# Fitting a nanobody to a Microviridae nonstructural protein

A lone tryptophan sits in a loop near the start of our target, a nonstructural protein from an unclassified Microviridae virus, or possibly one domain of it. The rest of the site is mostly helical, mixing charged and hydrophobic side chains.

The target: MKTWNVRDQTDTTLATTLARTYKEIEATYKHVRTAATIEDAEFYIDMVFRKKAFANDIEMEQIRRRINNGEEE

The starting binder, a 123-residue nanobody: QVQLQESGGGLVQAGGSLRLSCAASERTYRFNDVGWFRQAPGREREFLAQINFIEDTTYYAESVKDRTTISRDNAKNTVYLEMNNLNADDTGIYFCAATDLGVLRGPGNADYWGQGTQVTVSS

Predicted starting complex, target first:
Amino acid sequence: MKTWNVRDQTDTTLATTLARTYKEIEATYKHVRTAATIEDAEFYIDMVFRKKAFANDIEMEQIRRRINNGEEE
Amino acid sequence: QVQLQESGGGLVQAGGSLRLSCAASERTYRFNDVGWFRQAPGREREFLAQINFIEDTTYYAESVKDRTTISRDNAKNTVYLEMNNLNADDTGIYFCAATDLGVLRGPGNADYWGQGTQVTVSS
Repeated sequence: MKTWNVRDQTDTTLATTLARTYKEIEATYKHVRTAATIEDAEFYIDMVFRKKAFANDIEMEQIRRRINNGEEE
Repeated sequence: QVQLQESGGGLVQAGGSLRLSCAASERTYRFNDVGWFRQAPGREREFLAQINFIEDTTYYAESVKDRTTISRDNAKNTVYLEMNNLNADDTGIYFCAATDLGVLRGPGNADYWGQGTQVTVSS
């Protein structure tokens, strides 16, 4: 299937996706703390790292757009 | 390997209701999102509804929001779609979809797809 590409998203979609991702990171830490098994805790810890990487990709694209717009002026 | 299997499709009378099931080969709460799309012949896949398992929230496409309910049974690893007041425009193949990470909405965002179940609405 097609992958989600930060370069193809609107500014609004980047912002809403980033906000959602930050909320999910906080919620995923809660799943780590309340996990009933070590297997589930390890799963959610890995999910935190993957969500942080995703958020970083979005932030870098937002920064890139901001810098490029400033250079135009 | 993750598998999603839809069931509950078939022929439905106009004005009637559908109830679809999506059985997952993994614990459903381990997915980020699980949801439903549909595709009418000659059209693009259309997002209908999702559950976000991280925050335990639901989201519905505006076009179906007033007559659609998504729900789950974690013990059975199953997610359900109910839709009421069906009409001919609801005819199509209904797909279950899931993500490991990220947003389910829109084609190309799902990591896993079921094979689909046909729903046909007659007058």

All structures and outcomes here come from computation, not experiment. Numbering runs sequentially along each chain rather than by an antibody scheme. Every mutation is in the binder, and each mutant is built on and compared with the incumbent, the best design so far.

## What does Thr99→Gln + Leu101→Ile + Asn109→Asp do to binding?

It impairs predicted binding, so the starting design stays. In CDR3, position 99 has no steady contact either way. Ile101 keeps leucine's packing against target Arg50 and Lys51, adding Phe54 and a backbone hydrogen bond to Lys51. Asp109 gains a hydrogen bond to target Trp4. These gains leave the decline unexplained.

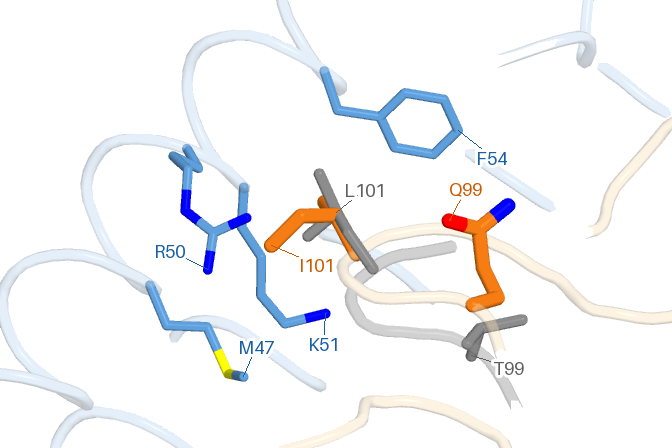
Leu101→Ile and Thr99→Gln near target Arg50, Lys51 and Phe54, with old side chains gray, new ones orange and target residues blue. The close-ups each come from a single predicted structure, whose polar contacts are dashed; a bond that most other predictions lack is treated as absent in the text.

## Glu55→Leu + Leu101→Ile + Val103→Pro beats the incumbent: agree or disagree?

Agree, it is predicted to bind far better, and all three mutations carry forward. In CDR2, Leu55 lies against target Lys23 and Glu24, where glutamate touched only Lys23. Ile101 again reaches target Phe54. Pro103 trades valine's contact with target Arg20 for Trp4, Thr17 and Phe54, while binder Gly102 gains a backbone hydrogen bond to Arg20. Proline's ring plausibly suits the aromatic patch, but the credit can't be divided.

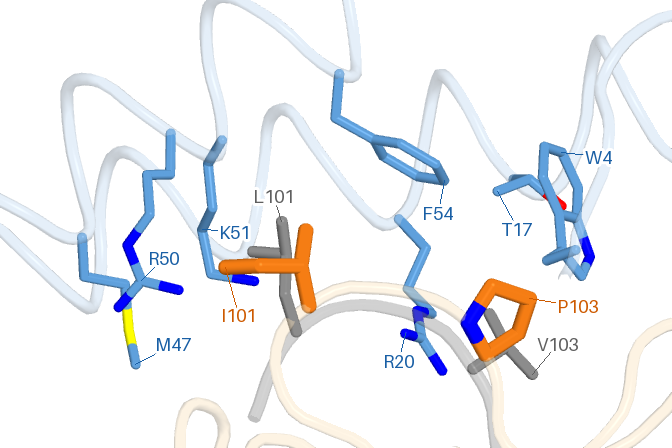
Leu101→Ile and Val103→Pro with target Trp4, Thr17, Arg20, Arg50, Lys51 and Phe54.

## Leu55→Gly + Pro103→Val + Pro107→Asn: good idea or bad idea?

Bad idea; predicted binding drops sharply. The mutant has no reliable modelled pose, so its contacts are unknown. Losing leucine's packing and two prolines that may stiffen CDR3 could both contribute.

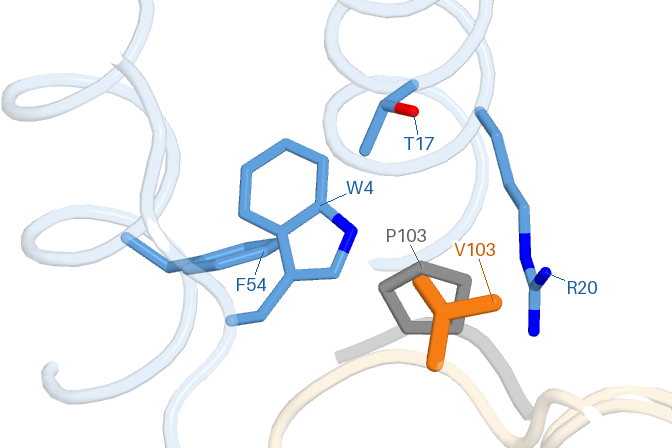
Pro103→Val with target Trp4, Thr17, Arg20 and Phe54.

## Does Tyr29→Arg reduce affinity?

Yes, predicted affinity falls steeply. This CDR1 position swaps a hydrogen bond to target Asp40 for a salt bridge, but binder Arg30 loses its own bridges to target Glu39 and Asp40. Adjacent arginines may compete for the same acidic patch.

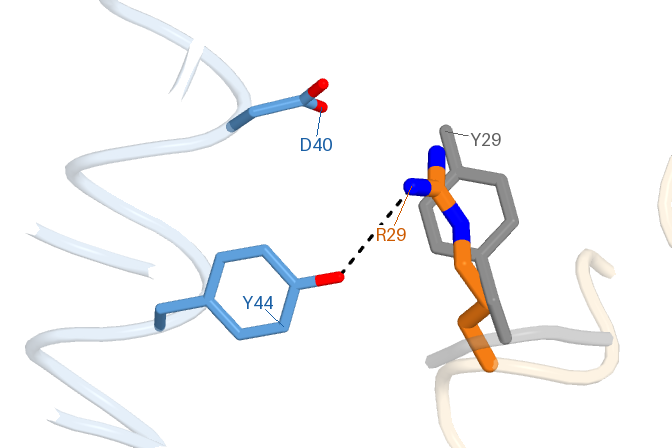
Tyr29→Arg with target Asp40 and Tyr44.

## What does Leu55→Glu + Ile101→Leu + Pro107→Asn do to binding?

It greatly impairs predicted binding. Glu55 gives up contact with target Glu24, Leu101 keeps isoleucine's packing partners, and position 107 still only grazes the target. Binder Pro103 also slips off target Phe54, suggesting a less snug CDR3.

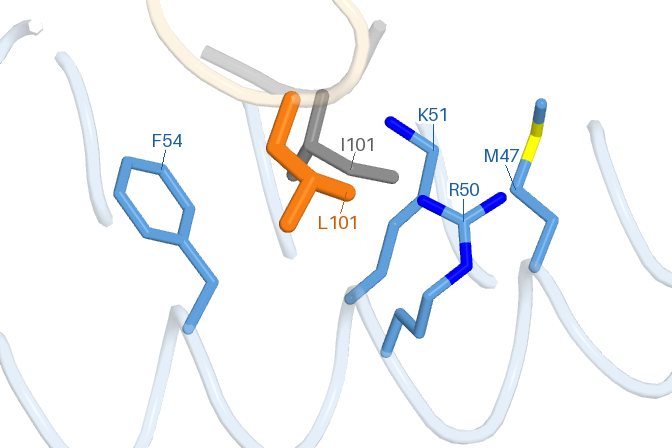
Ile101→Leu with target Met47, Arg50, Lys51 and Phe54.

## Arg27→Asn + Arg30→Gln + Ile54→Glu beats the incumbent: agree or disagree?

Disagree; it is predicted to bind far worse. Both CDR1 arginines formed salt bridges with target Glu39 and Asp40, which neutral amides cannot replace. In CDR2, Glu54 hydrogen-bonds to target His31 and the Thr28 backbone, but abandons isoleucine's packing against Met47 and Lys51. Either loss could matter.

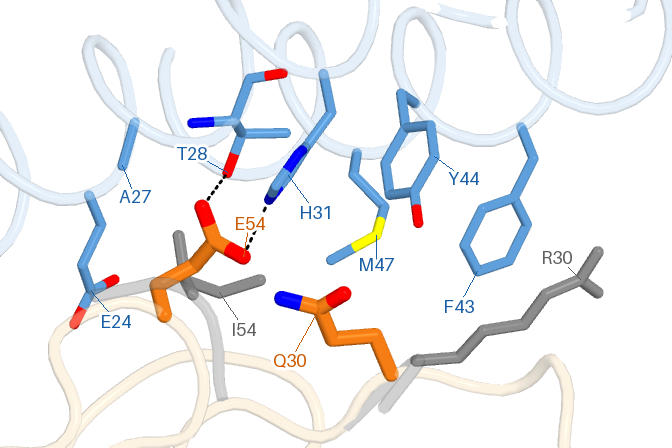
Ile54→Glu and Arg30→Gln with target Glu24, Thr28, His31, Phe43 and Met47.

## Ile101→Val + Gly102→Ile + Pro103→Val: good idea or bad idea?

Bad idea; modelled binding is much weaker. The shorter Val101 no longer reaches target Phe54. Ile102 takes over the aromatic patch of Trp4 and Phe54 but lacks glycine's backbone bond to Arg20, and Val103 returns to Arg20. Three consecutive branched side chains may constrain the loop awkwardly.

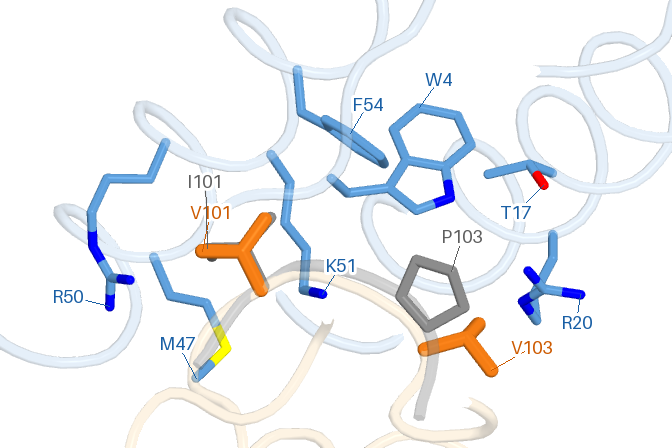
Ile101→Val and Pro103→Val with target Trp4, Arg20, Arg50, Lys51 and Phe54.

## Does Asp100→Glu + Ile101→Leu + Gly106→Asp reduce affinity?

Yes, computed affinity drops a long way. Locally, little explains it: CDR3 position 100 still only brushes the target, 101 keeps its partners, and 106 has no steady contact. Over in CDR1, however, Tyr29 and Arg30 lose their bonds to the target's acidic patch.

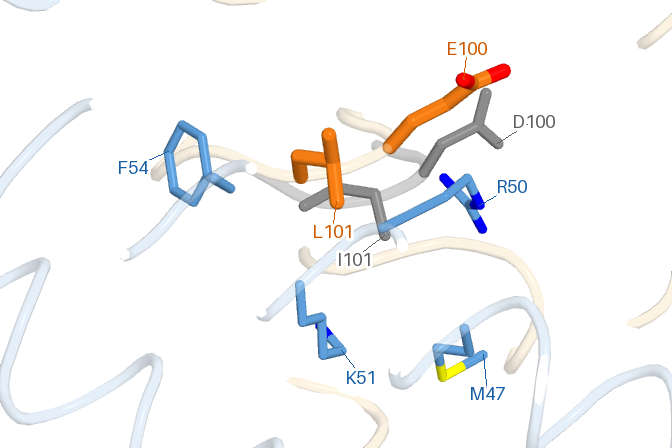
Ile101→Leu and Asp100→Glu with target Met47, Arg50, Lys51 and Phe54.

## What does Val34→Ile + Leu55→Glu + Ile101→Leu do to binding?

It weakens predicted binding severely. Position 34 in CDR1 has no steady contact before or after, and Leu101 packs much as isoleucine did. Glu55 gains a salt bridge to target Lys23 but leaves Glu24. Again binder Tyr29 and Arg30 lose their bonds to the acidic patch, which may outweigh the new bridge.

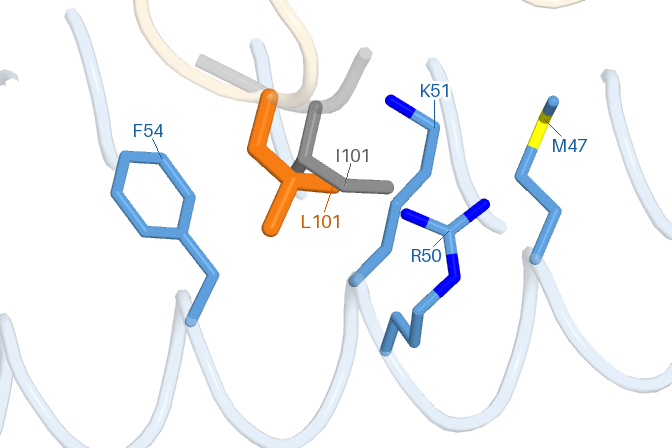
Ile101→Leu with target Met47, Arg50, Lys51 and Phe54.

## Leu55→Arg beats the incumbent: agree or disagree?

Disagree; its predicted binding is far poorer. Arginine still rests against target Lys23 and Glu24, but brings a positive charge close to the lysine. Repulsion is a plausible cost. Since the Glu55 mutants also fare poorly, this spot may prefer an uncharged side chain.

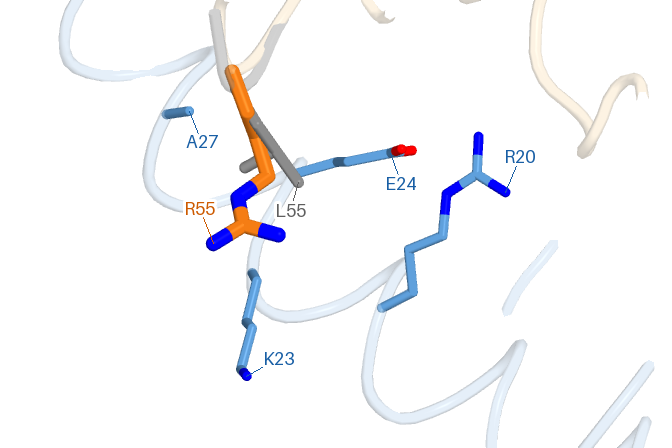
Leu55→Arg with target Arg20, Lys23, Glu24 and Ala27.

## Asp33→Glu: good idea or bad idea?

Good idea; predicted affinity rises, and this mutant becomes the incumbent. Both acids, in CDR1, form a salt bridge with target Arg20 while sitting near the like-charged Glu24. The extra methylene may let the binder settle differently: Ile54 gains packing against target Ala27 and His31, and Ile101 a backbone bond to Lys51. Other contacts vanish, including binder Gly102's bond to Arg20, so the cause is uncertain.

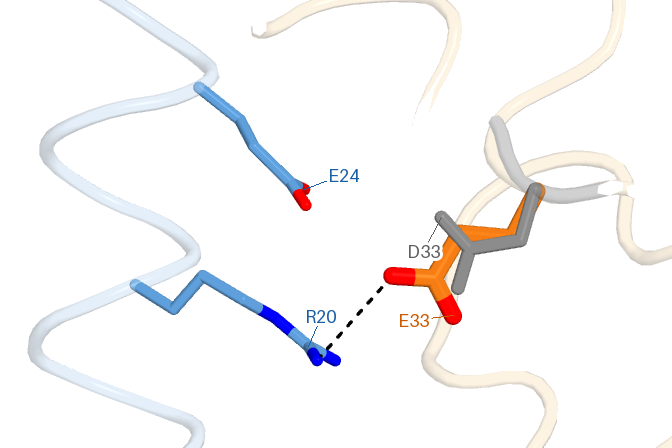
Asp33→Glu with target Arg20 and Glu24.

## Does Leu55→Tyr + Gly108→Thr + Asn109→Phe reduce affinity?

Yes, predicted affinity decreases greatly. Tyr55 keeps leucine's partners, adding target Ala27 and a hydrogen bond to the Lys23 backbone. Position 108 remains peripheral, and Phe109 sits against target Trp4 as asparagine did. Binder Ile54 shifts from target His31 to Lys51, but the contacts offer no clear explanation.

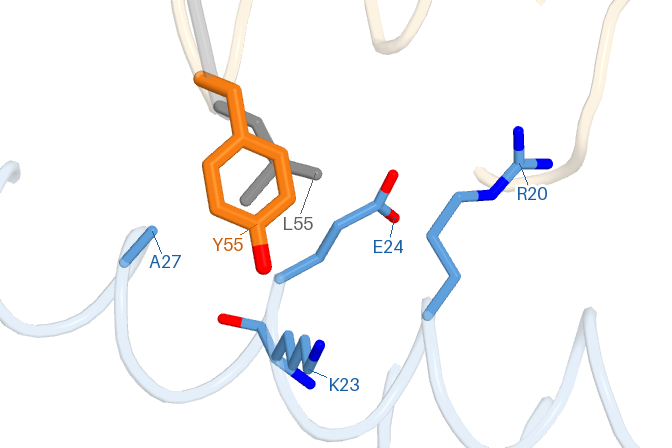
Leu55→Tyr with target Arg20, Lys23, Glu24 and Ala27.

## What does Tyr29→Phe + Arg30→Ile + Ile101→Leu do to binding?

It badly impairs modelled binding. Without a hydroxyl, Phe29 cannot hydrogen-bond to target Asp40 and moves onto Phe43 and Tyr44. Ile30 retains contact with Phe43 but forfeits the salt bridges. Leu101's backbone bonds to target Arg20 instead of Lys51, and binder Pro103 leaves Thr17 and Phe54. Hydrophobic packing seems a poor substitute for CDR1's polar bonds.

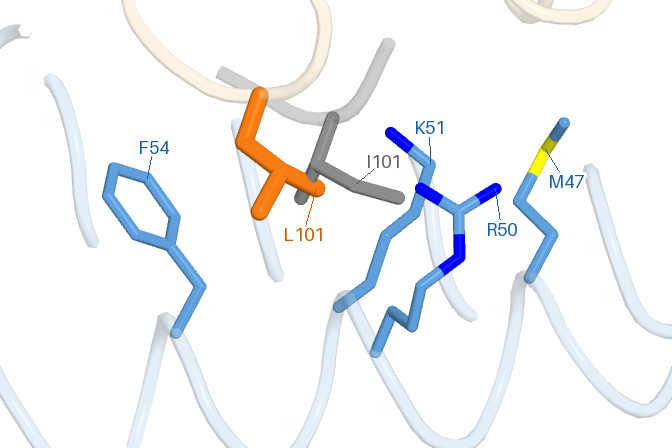
Ile101→Leu with target Met47, Arg50, Lys51 and Phe54.

## Asn52→Lys beats the incumbent: agree or disagree?

Disagree; it is expected to bind far worse. This CDR2 asparagine hydrogen-bonds to target Glu24. Lysine might have paired with that acid, but instead loses the bond and lands near the positive Arg20. A short, neutral amide probably fits better between opposite charges.

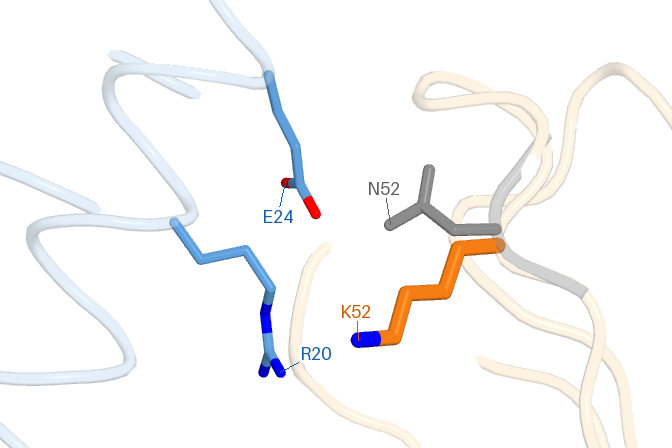
Asn52→Lys with target Arg20 and Glu24.

## Asn32→His + Glu33→Trp + Gly108→Asp: good idea or bad idea?

Bad idea; predicted binding plunges, and no trustworthy pose emerges. In the incumbent, CDR1's Asn32 hydrogen-bonds to target Lys51 and Glu33 pairs with Arg20, while Gly108 barely reaches the target. Bulky rings may disrupt those polar links, though that remains a guess.

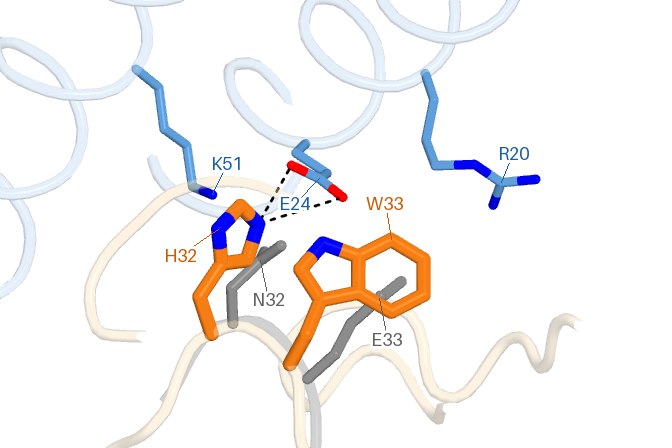
Asn32→His and Glu33→Trp with target Arg20, Glu24 and Lys51.

## Does Asn32→Asp reduce affinity?

Yes, predicted affinity falls sharply. The hydrogen bond to target Lys51 becomes a salt bridge, but the new charge sits near Glu24, as binder Glu33 already does. Crowded negative charges may displace CDR1, whose Tyr29 and Arg30 lose their bonds to the acidic patch.

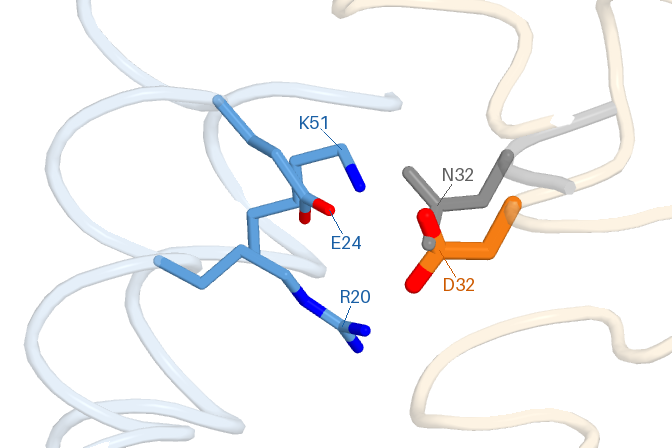
Asn32→Asp with target Arg20, Glu24 and Lys51.

## What this target wants

The best design carries Asp33→Glu + Glu55→Leu + Leu101→Ile + Val103→Pro. It has a confidently modelled interface and is predicted to bind far better than the starting nanobody.

Its sequence: QVQLQESGGGLVQAGGSLRLSCAASERTYRFNEVGWFRQAPGREREFLAQINFILDTTYYAESVKDRTTISRDNAKNTVYLEMNNLNADDTGIYFCAATDIGPLRGPGNADYWGQGTQVTVSS

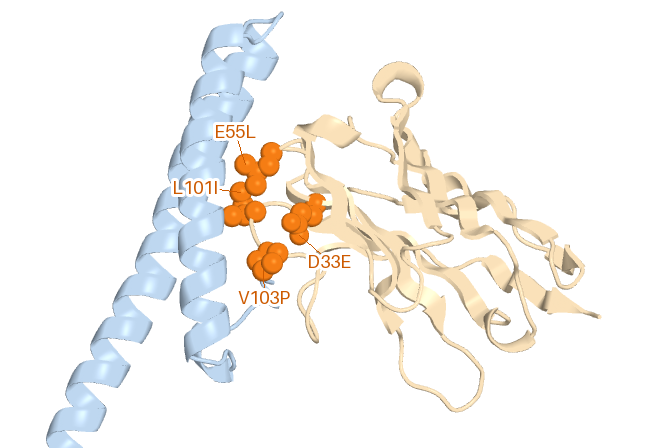
The final complex, with the target pale blue, the binder pale orange and side chains that differ from the start as orange spheres.

The predictions favor a polar CDR1: Tyr29 offering its hydroxyl to target Asp40, Arg30 bridging to target Glu39 and Asp40, and glutamate rather than aspartate at 33 facing target Arg20. Where the target's opposite charges cluster, they favor neutral amides, with binder Asn32 bonding to Lys51 and Asn52 to Glu24.

Elsewhere they favor moderately sized hydrophobic side chains. Binder Ile54 and Leu55 cover the helical surface around target Glu24, Ile101 lies against target Arg50, Lys51 and Phe54, and Pro103 meets target Trp4, Thr17 and Phe54, with Asn109 also on Trp4. The evidence for Ile54, Ile101 and Pro103 comes only from combined mutations.

The predictions argue against arginine at binder position 29 or 55, lysine at 52 and aspartate at 32. A new salt bridge here tends not to pay if it sits beside a like charge or costs Arg30 its hold on the acidic patch.